A binder at this site had to match two kinds of chemistry at once: strands carrying greasy leucines and valines, and positively charged arginines lying beside them. The target was an Rv3235 family protein from Pseudoclavibacter alba, possibly a single domain of it, and the binder was a nanobody. Every structure and every effect on binding described here came from computer prediction rather than laboratory measurement.

Target sequence: MTRIAAMASRHAAASIAATERAATLPNPEPLAGNLGRSIIEVLAGVRDIDNLARWLSDEVYRHLLARTQYESRARRARRLVIRRPNVRHLGTRVQQLTPGIAECVVLLDMGTRVRAVALRLEWQSDRWRATSFHVL

Starting nanobody: QVQLQESGGGLVQPGGSLRLSCAASGSPLSKMLTGWYRQDPGKGRELVALIFDEDFAVYAGSVKGRFTISRDNAKNTVYLEMSSLKPEDTAVYYCNAEFLFGSEDSDGFWGQGTQVTVSS

In silico complex, binder last:
């Protein structure tokens, strides 16, 4: 094998390895399920929003915080007791649009009704982060 | 006001099949989270199957592989295809629908229930 052929062979191997790393980002499905449940718990007043902060974009954090404050005022106005909701995960669908972008739907059984949380997750440097959410 | 009407229940032998139907009026089921629950005497209602859209349905573990939920938007009807029925599937089956968007903490809408009895 000539020196040129050996160099070309190593270059091809490195290129394949880089492609495989990009194609093998961590599965976002477990995070989506956990975030969907945690968002519901934050809105119910039984989970600290800062437990989720590293998995949220700044915009989502502000949105969730504002909505949490609104829900807290509404509960006080209706004189409702804060209770941990009995949340059971029913399933999560993940649609990966491109490497590093996933749109998710999380179905959660609340005991009295089922709720859906829609999430957009984006890979940002070293982790998936929610860049949007909507509680249905 | 959404109204739900179940049909298709009845008496069937173990190993048999039934198809439950839930016809809706008042709003398109395509805008709703719809599903089937069942209730044994003396117990609360348990989720059997739920459909979010054509590509996303979830099932109780006890019925997975035997039951299939589907929705026909043109007929505004949700179905539960039940096969390989067992005596423990005996229950009153309820259709449920809830809006995906909009109003607050309502329980959604329920049918009156249809009895399924699997003779042992």
């Amino acid at each position: 094998m000539t020196r040129i052929a050996a160099m070309a062979s190593r270059h091809a191997a490195a290129s394949i390895a880089a492609t495989e790393r990009a194609a093998t980002l961590p599965n976002p499905e477990p995070l989506a399920g956990n975030l969907g449940r945690s968002i519901i718990e934050v809105l119910a007043g039984v989970r600290d929003i800062d437990n989720l902060a590293r998995w949220l974009s700044d915009e989502v954090y502000r949105h969730l915080l504002a909505r949490t404050q609104y829900e807290s005022r509404a509960r006080r106005a209706r004189r409702l007791v804060i209770r941990r909701p009995n949340v059971r995960h029913l399933g999560t669908r993940v649609q990966q649009l491109t490497p590093g972008i996933a749109e998710c739907v999380v179905l959660l059984d609340m005991g009295t009704r089922v709720r859906a949380v829609a999430l957009r997750l984006e890979w940002q440097s070293d982790r998936w982060r929610a860049t949007s959410f909507h509680v249905l | 006001q959404v109204q739900l009407q179940e049909s298709g229940g009845g008496l069937v032998q173990p190993g048999g099949s039934l198809r439950l139907s839930c016809a809706a009026s008042g709003s398109p089921l395509s805008k709703m989270l719809t599903g089937w629950y069942r209730q044994d005497p003396g117990k609360g209602r348990e989720l059997v199957a739920l459909i979010f859209d054509e590509d996303f349905a979830v099932y109780a573990g006890s019925v997975k592989g035997r039951f299939t939920i589907s929705r026909d938007n043109a007929k505004n009807t949700v179905y539960l295809e039940m096969s390989s029925l067992k005596p423990e599937d005996t229950a009153v089956y309820y259709c449920n629908a809830e809006f995906l968007f909009g109003s607050e903490d309502s329980d959604g809408f329920w049918g009156q229930g249809t009895q399924v009895t699997v003779s042992s």

Residues are numbered sequentially along each chain, with no antibody numbering scheme. Each variant was made from, and compared with, the best design so far, called the parent.

## Variant 1

The first replacement was glutamine in place of Glu98, in the binder's CDR3, and the predicted hold on the target became tighter. Glutamate had rested against the target's Arg113, formed a salt bridge with it, and hydrogen-bonded to the backbone of Val114. Neutral glutamine kept only the backbone bond. The salt bridge was evidently dispensable, though the contacts did not explain the gain. This variant became the parent.

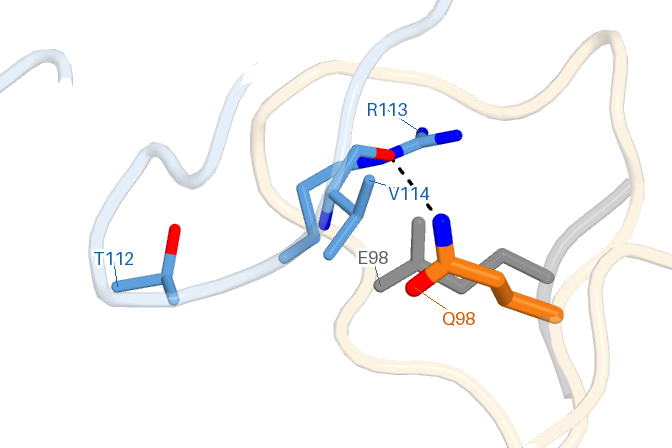
Glutamine in place of Glu98 near the target's Thr112, Arg113 and Val114, with the old side chain gray, the new one orange and target residues blue. Throughout, dashed lines are the polar contacts of just the one model drawn; the text goes by what most predictions agree on, which may be fewer bonds.

## Variant 2

Given glutamates in place of Asp55 and Phe56, in CDR2, the nanobody was predicted to bind far less strongly. Asp55 had only grazed the target's Arg93, but Phe56 had lain across Gly91, Thr92, Arg93, Val105 and Leu107. No reliable binding arrangement emerged. Putting a charge on that largely nonpolar patch was the likelier cause, though both positions changed together.

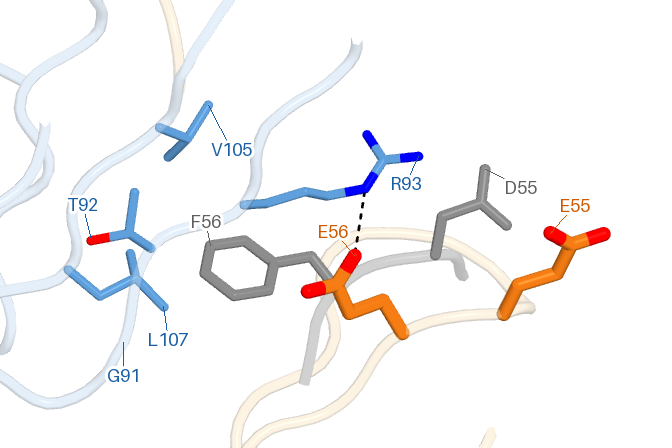
Glutamates in place of Asp55 and Phe56, with the target's Gly91, Thr92, Arg93, Val105 and Leu107.

## Variant 3

Incorporating isoleucine in place of Phe52 and leucine in place of Phe99 sharply reduced predicted affinity. In CDR2, Phe52 had covered the target's Val105, Leu107 and Leu136, while in CDR3, Phe99 had made a backbone hydrogen bond to Arg113. Again the complex could not be modelled with confidence. Leucine could offer the same backbone, so suspicion fell mainly on the lost ring at 52.

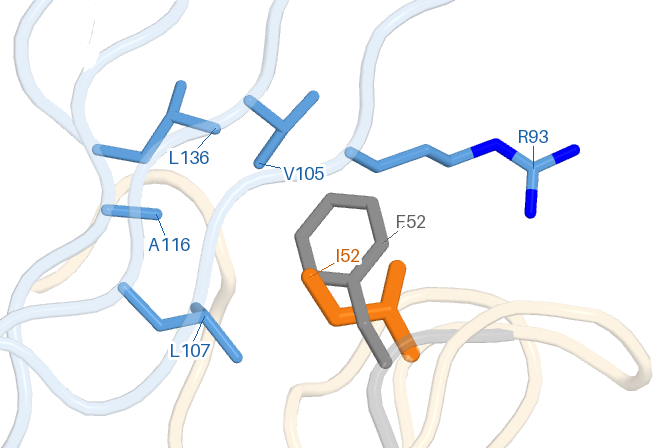
Isoleucine in place of Phe52, with the target's Arg93, Val105, Leu107, Ala116 and Leu136.

## Variant 4

Predicted binding with isoleucine in place of Leu33, in CDR1, and glycine in place of Phe101, in CDR3, improved. The old side chains had leaned on the target's Val114 and Leu136, respectively. Isoleucine merely brushed Val114 and Ala116, and glycine hardly reached Leu136, but the binder's Phe52 gained contact with Ala116. Perhaps the pair let that ring settle more fully. Both replacements were carried forward.

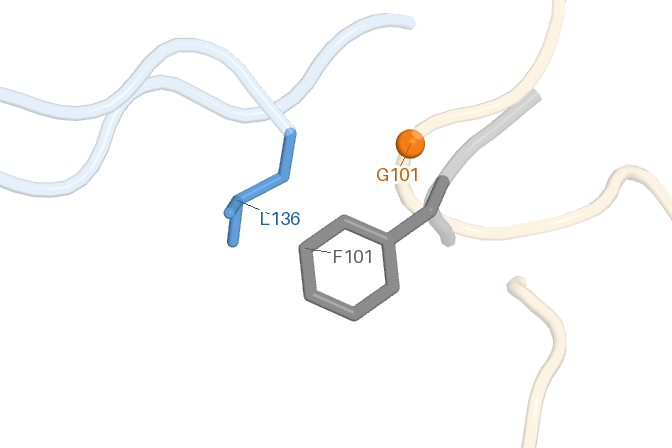
Glycine in place of Phe101, with the target's Leu136.

## Variant 5

Next came aspartates in place of Glu104 and Ser106, in CDR3, and the modelled grip tightened. In the parent, Glu104 had only skimmed the target's Arg113 and Arg115. The shorter Asp104 formed a salt bridge with Arg115, and the binder's Gly102 gained a backbone hydrogen bond to that arginine. Asp106, much like the serine, stayed at the fringe of Arg113, now also near Thr112. An acidic loop plausibly suited this basic edge, although neither replacement was tested alone. The pair entered the parent.

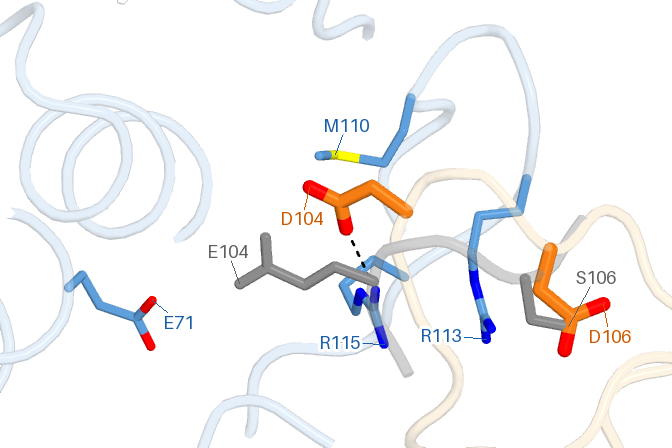
Aspartates in place of Glu104 and Ser106, with the target's Glu71, Met110, Arg113 and Arg115.

## Variant 6

Edited with threonine in place of Asp53 and aspartate in place of Gln98, the binder was expected to bind much more weakly. Asp53, in CDR2, had formed a salt bridge with the target's Arg93. Gln98 by now lay against Arg113 while still bonding to the Val114 backbone. No dependable complex was found. Threonine lacked the charge for the bridge, and aspartate may have been too short for the backbone bond; either could have mattered.

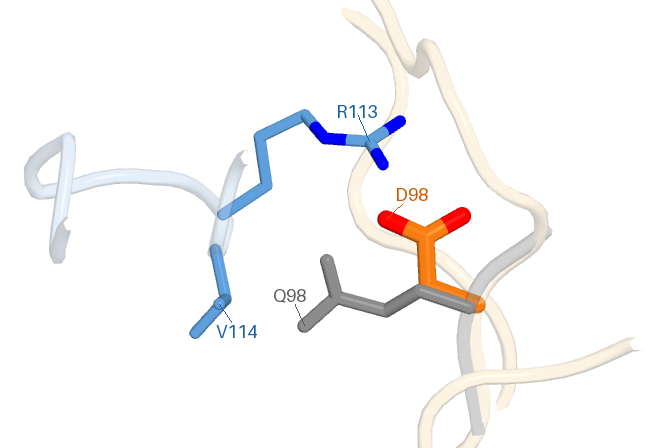
Aspartate in place of Gln98, laid onto the parent's pose, with the target's Arg113 and Val114.

## Variant 7

Introducing valine in place of Phe52 and tyrosine in place of Phe56 lowered computed affinity greatly. Tyrosine retained most of the old ring's packing and added hydrogen bonds to the target's backbone at Gly91, Thr92, Arg93 and Val105. Valine, however, kept only Leu107, giving up Val105, Ala116 and Leu136. The new bonds apparently could not repay the lost nonpolar contact, but tyrosine's own effect remained unknown.

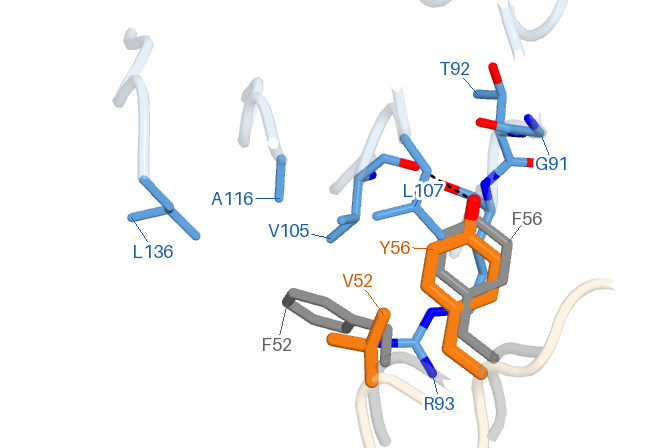
Valine in place of Phe52 and tyrosine in place of Phe56, with the target's Gly91, Thr92, Arg93, Val105, Leu107, Ala116 and Leu136.

## Variant 8

With phenylalanine in place of Gln98 and valine in place of Asp106, predicted binding worsened greatly, and the nanobody shifted on the target. Phe98 left Arg113 and Val114 for the target's Ala118 and Leu136. Val106 found no lasting contact, and the binder's framework Leu47 came off the target's Leu90. A ring cannot make glutamine's side-chain hydrogen bond, which may have helped fix the orientation.

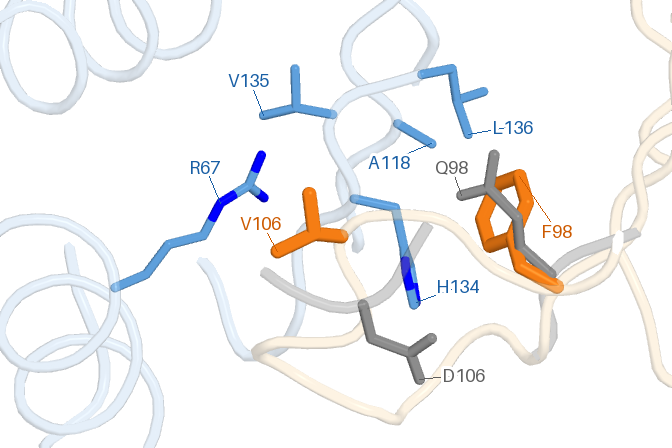
Phenylalanine in place of Gln98 and valine in place of Asp106, with the parent laid onto the new pose beside the target's Arg67, Ala118, His134, Val135 and Leu136.

## Variant 9

The replacement here was arginine in place of Phe99, and the predicted hold was neither appreciably tighter nor looser. Both residues made the same backbone hydrogen bond to the target's Arg113, so the side chain seemed to matter little. That strengthened the case against isoleucine at 52 in variant 3. The parent stayed unchanged.

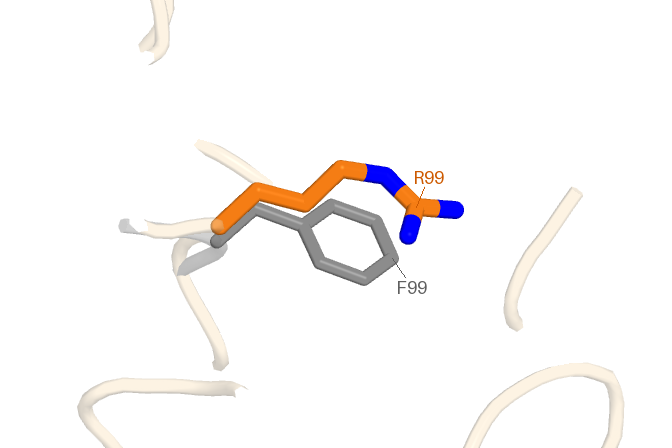
Arginine in place of Phe99, with no target residue close enough to be drawn.

## Variant 10

Carrying leucine in place of Phe52 and asparagine in place of Asp107, the nanobody was predicted to bind less strongly. Leucine barely reached the target's Val105 and lost the ring's other partners. In CDR3, Asp107 had rested on the target's Thr112, whereas asparagine only brushed it and Arg113. The binder's Leu100 and Ser103 gained backbone hydrogen bonds to Arg113, apparently too little to offset the lost packing.

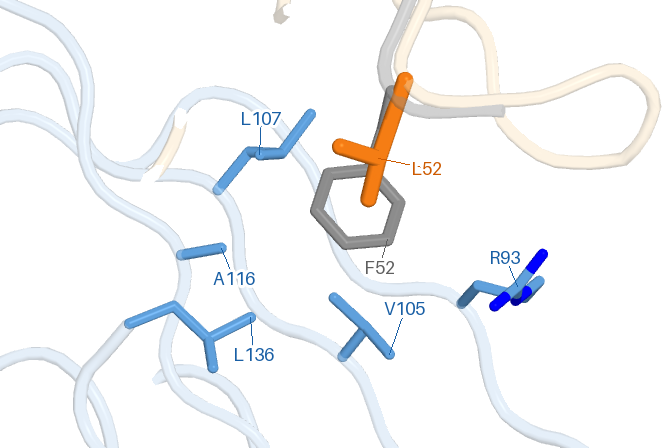
Leucine in place of Phe52, with the target's Arg93, Val105, Leu107, Ala116 and Leu136.

## Variant 11

Incorporating proline in place of Ser103 left expected affinity essentially unaltered. Both residues made only glancing contact with the target's Arg113 and Arg115. This part of CDR3 seemed to tolerate a stiffer backbone without profiting from it, and serine was retained.

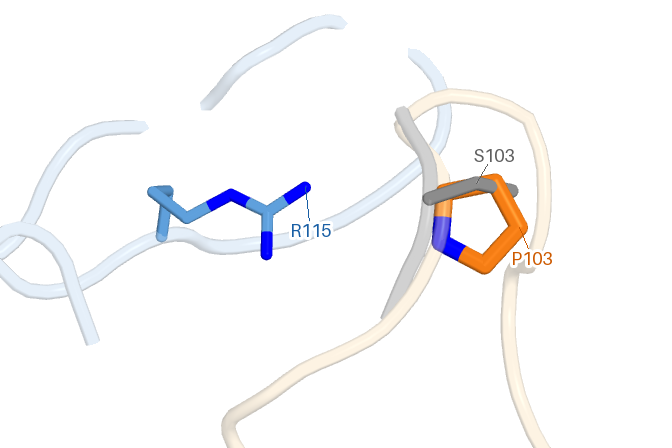
Proline in place of Ser103, with the target's Arg115.

## Variant 12

Modelled binding with threonine in place of Asp55 held about steady. Threonine hydrogen-bonded to the target's Arg93, which aspartate had scarcely touched, but an exposed bond competes with water and may earn little. Tolerance here pointed further toward the loss of Phe56 in variant 2. The parent kept aspartate.

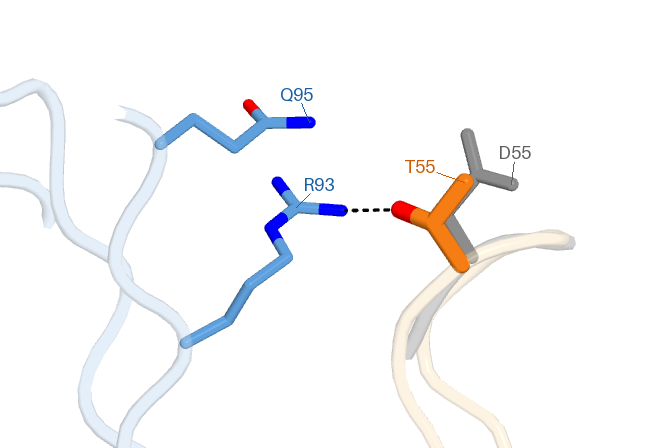
Threonine in place of Asp55, with the target's Arg93 and Gln95.

## Variant 13

Proline in place of Phe52 loosened the computed hold. Proline contacted the target's Leu107 but left Val105, Ala116 and Leu136 behind. As a lone replacement, it showed directly that this position mattered, probably because a broad aromatic ring spanned a patch that smaller aliphatic side chains could not.

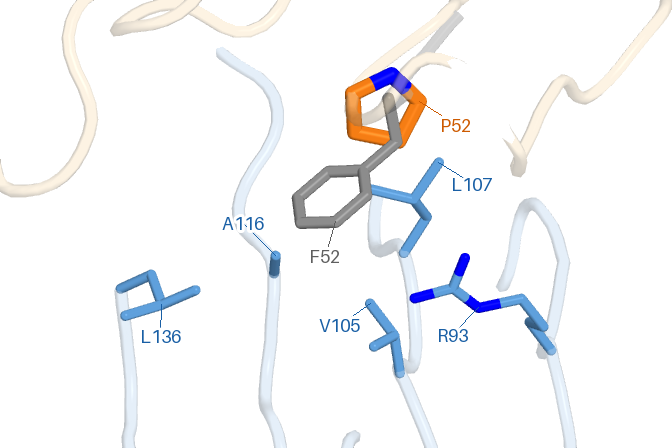
Proline in place of Phe52, with the target's Arg93, Val105, Leu107, Ala116 and Leu136.

## Variant 14

With alanine in place of Val58 and isoleucine in place of Asp106, the binder was expected to bind far less strongly. Val58, in CDR2, had bridged the target's Leu90 and Leu107; alanine reached only Leu90. Ile106 grazed Arg113 without offering a negative charge, and the binder's Phe99 lost its backbone bond to that arginine. Both loops gave something up, so the cost could not be assigned to one.

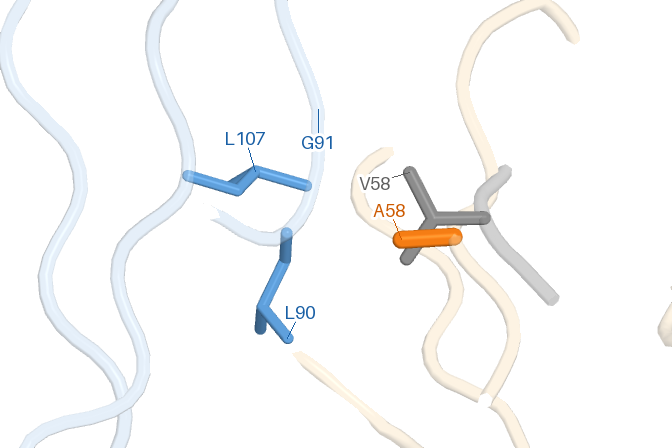
Alanine in place of Val58, with the target's Leu90, Gly91 and Leu107.

## Variant 15

Introducing asparagine in place of Val58 and tryptophan in place of Gly102 cut predicted affinity sharply. Asparagine touched the target's Leu90 and hydrogen-bonded to its backbone, but lost Leu107. Tryptophan forfeited glycine's backbone bond to Arg115 and made no stable contact of its own. The loop may have needed glycine's small size or flexibility, although the loss at 58 could also have contributed.

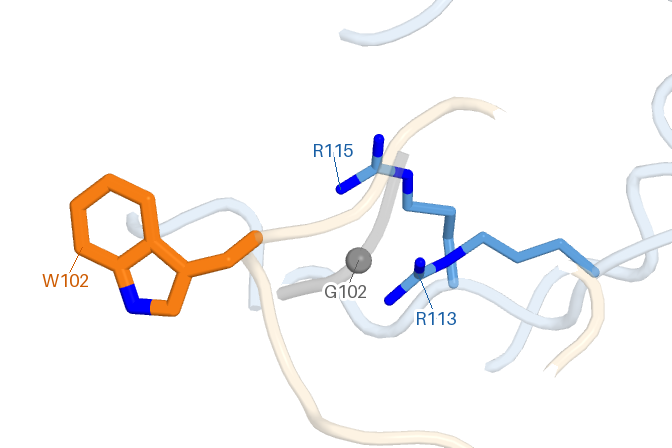
Tryptophan in place of Gly102, with the target's Arg113 and Arg115.

## Variant 16

Predicted binding with leucine in place of Phe52 and histidine in place of Val58 worsened. Leucine again barely met the target's Val105. Histidine, like asparagine, lay against Leu90 and bonded to its backbone while missing Leu107. Both replacements thus uncovered the same target leucine, and a polar bond apparently did not compensate.

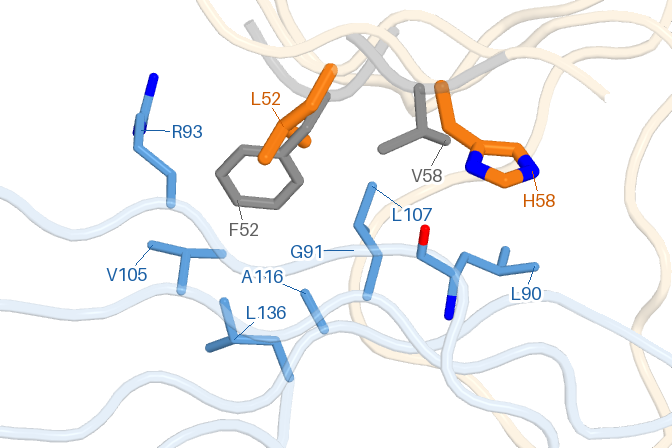
Leucine in place of Phe52 and histidine in place of Val58, with the target's Leu90, Gly91, Arg93, Val105, Leu107, Ala116 and Leu136.

## The design and the site

The best design was variant 5, which carried Ile33, Gln98, Gly101, Asp104 and Asp106. Its interface was modelled confidently, and its predicted binding was far better than that of the starting nanobody.

Final sequence: QVQLQESGGGLVQPGGSLRLSCAASGSPLSKMITGWYRQDPGKGRELVALIFDEDFAVYAGSVKGRFTISRDNAKNTVYLEMSSLKPEDTAVYYCNAQFLGGSDDDDGFWGQGTQVTVSS

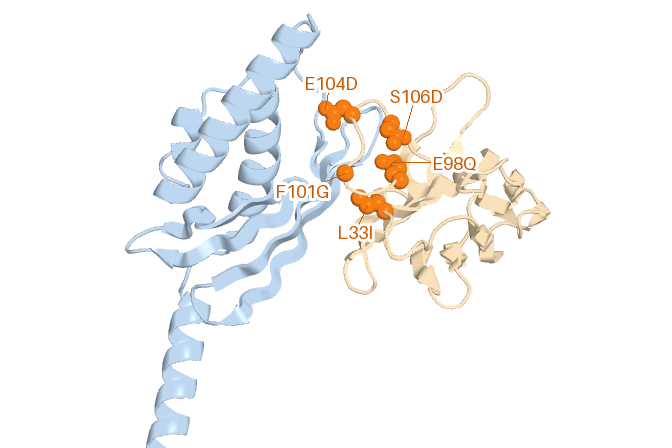
The whole final complex, with the target pale blue, the binder pale orange and side chains that differ from the start as orange spheres.

The predictions favored broad nonpolar coverage of the target's strands. The binder's Phe52 spanned Val105, Leu107, Ala116 and Leu136, its Phe56 covered the neighboring patch around Gly91 to Arg93, and its Val58 joined Leu90 to Leu107. The binder's Leu47 and Leu50, never varied, extended this surface onto the target's Leu90 and Val114.

Around that core, the predictions favored well-placed polar groups on the binder: Asp53 facing Arg93, neutral Gln98 reaching the Val114 backbone, and Gly102 and Asp104 engaging Arg115. Binder positions 55, 99 and 103 each tolerated the replacement tried alone there.

The clearest thing to avoid was a smaller, nonaromatic side chain at binder position 52. On the less certain evidence of paired replacements, the predictions also disfavored charge at 56, small or polar residues at 58, aspartate or phenylalanine at 98, bulk at 102, and greasy side chains at 106. Wherever nonpolar coverage of the strands was lost, extra hydrogen bonds did not restore predicted binding.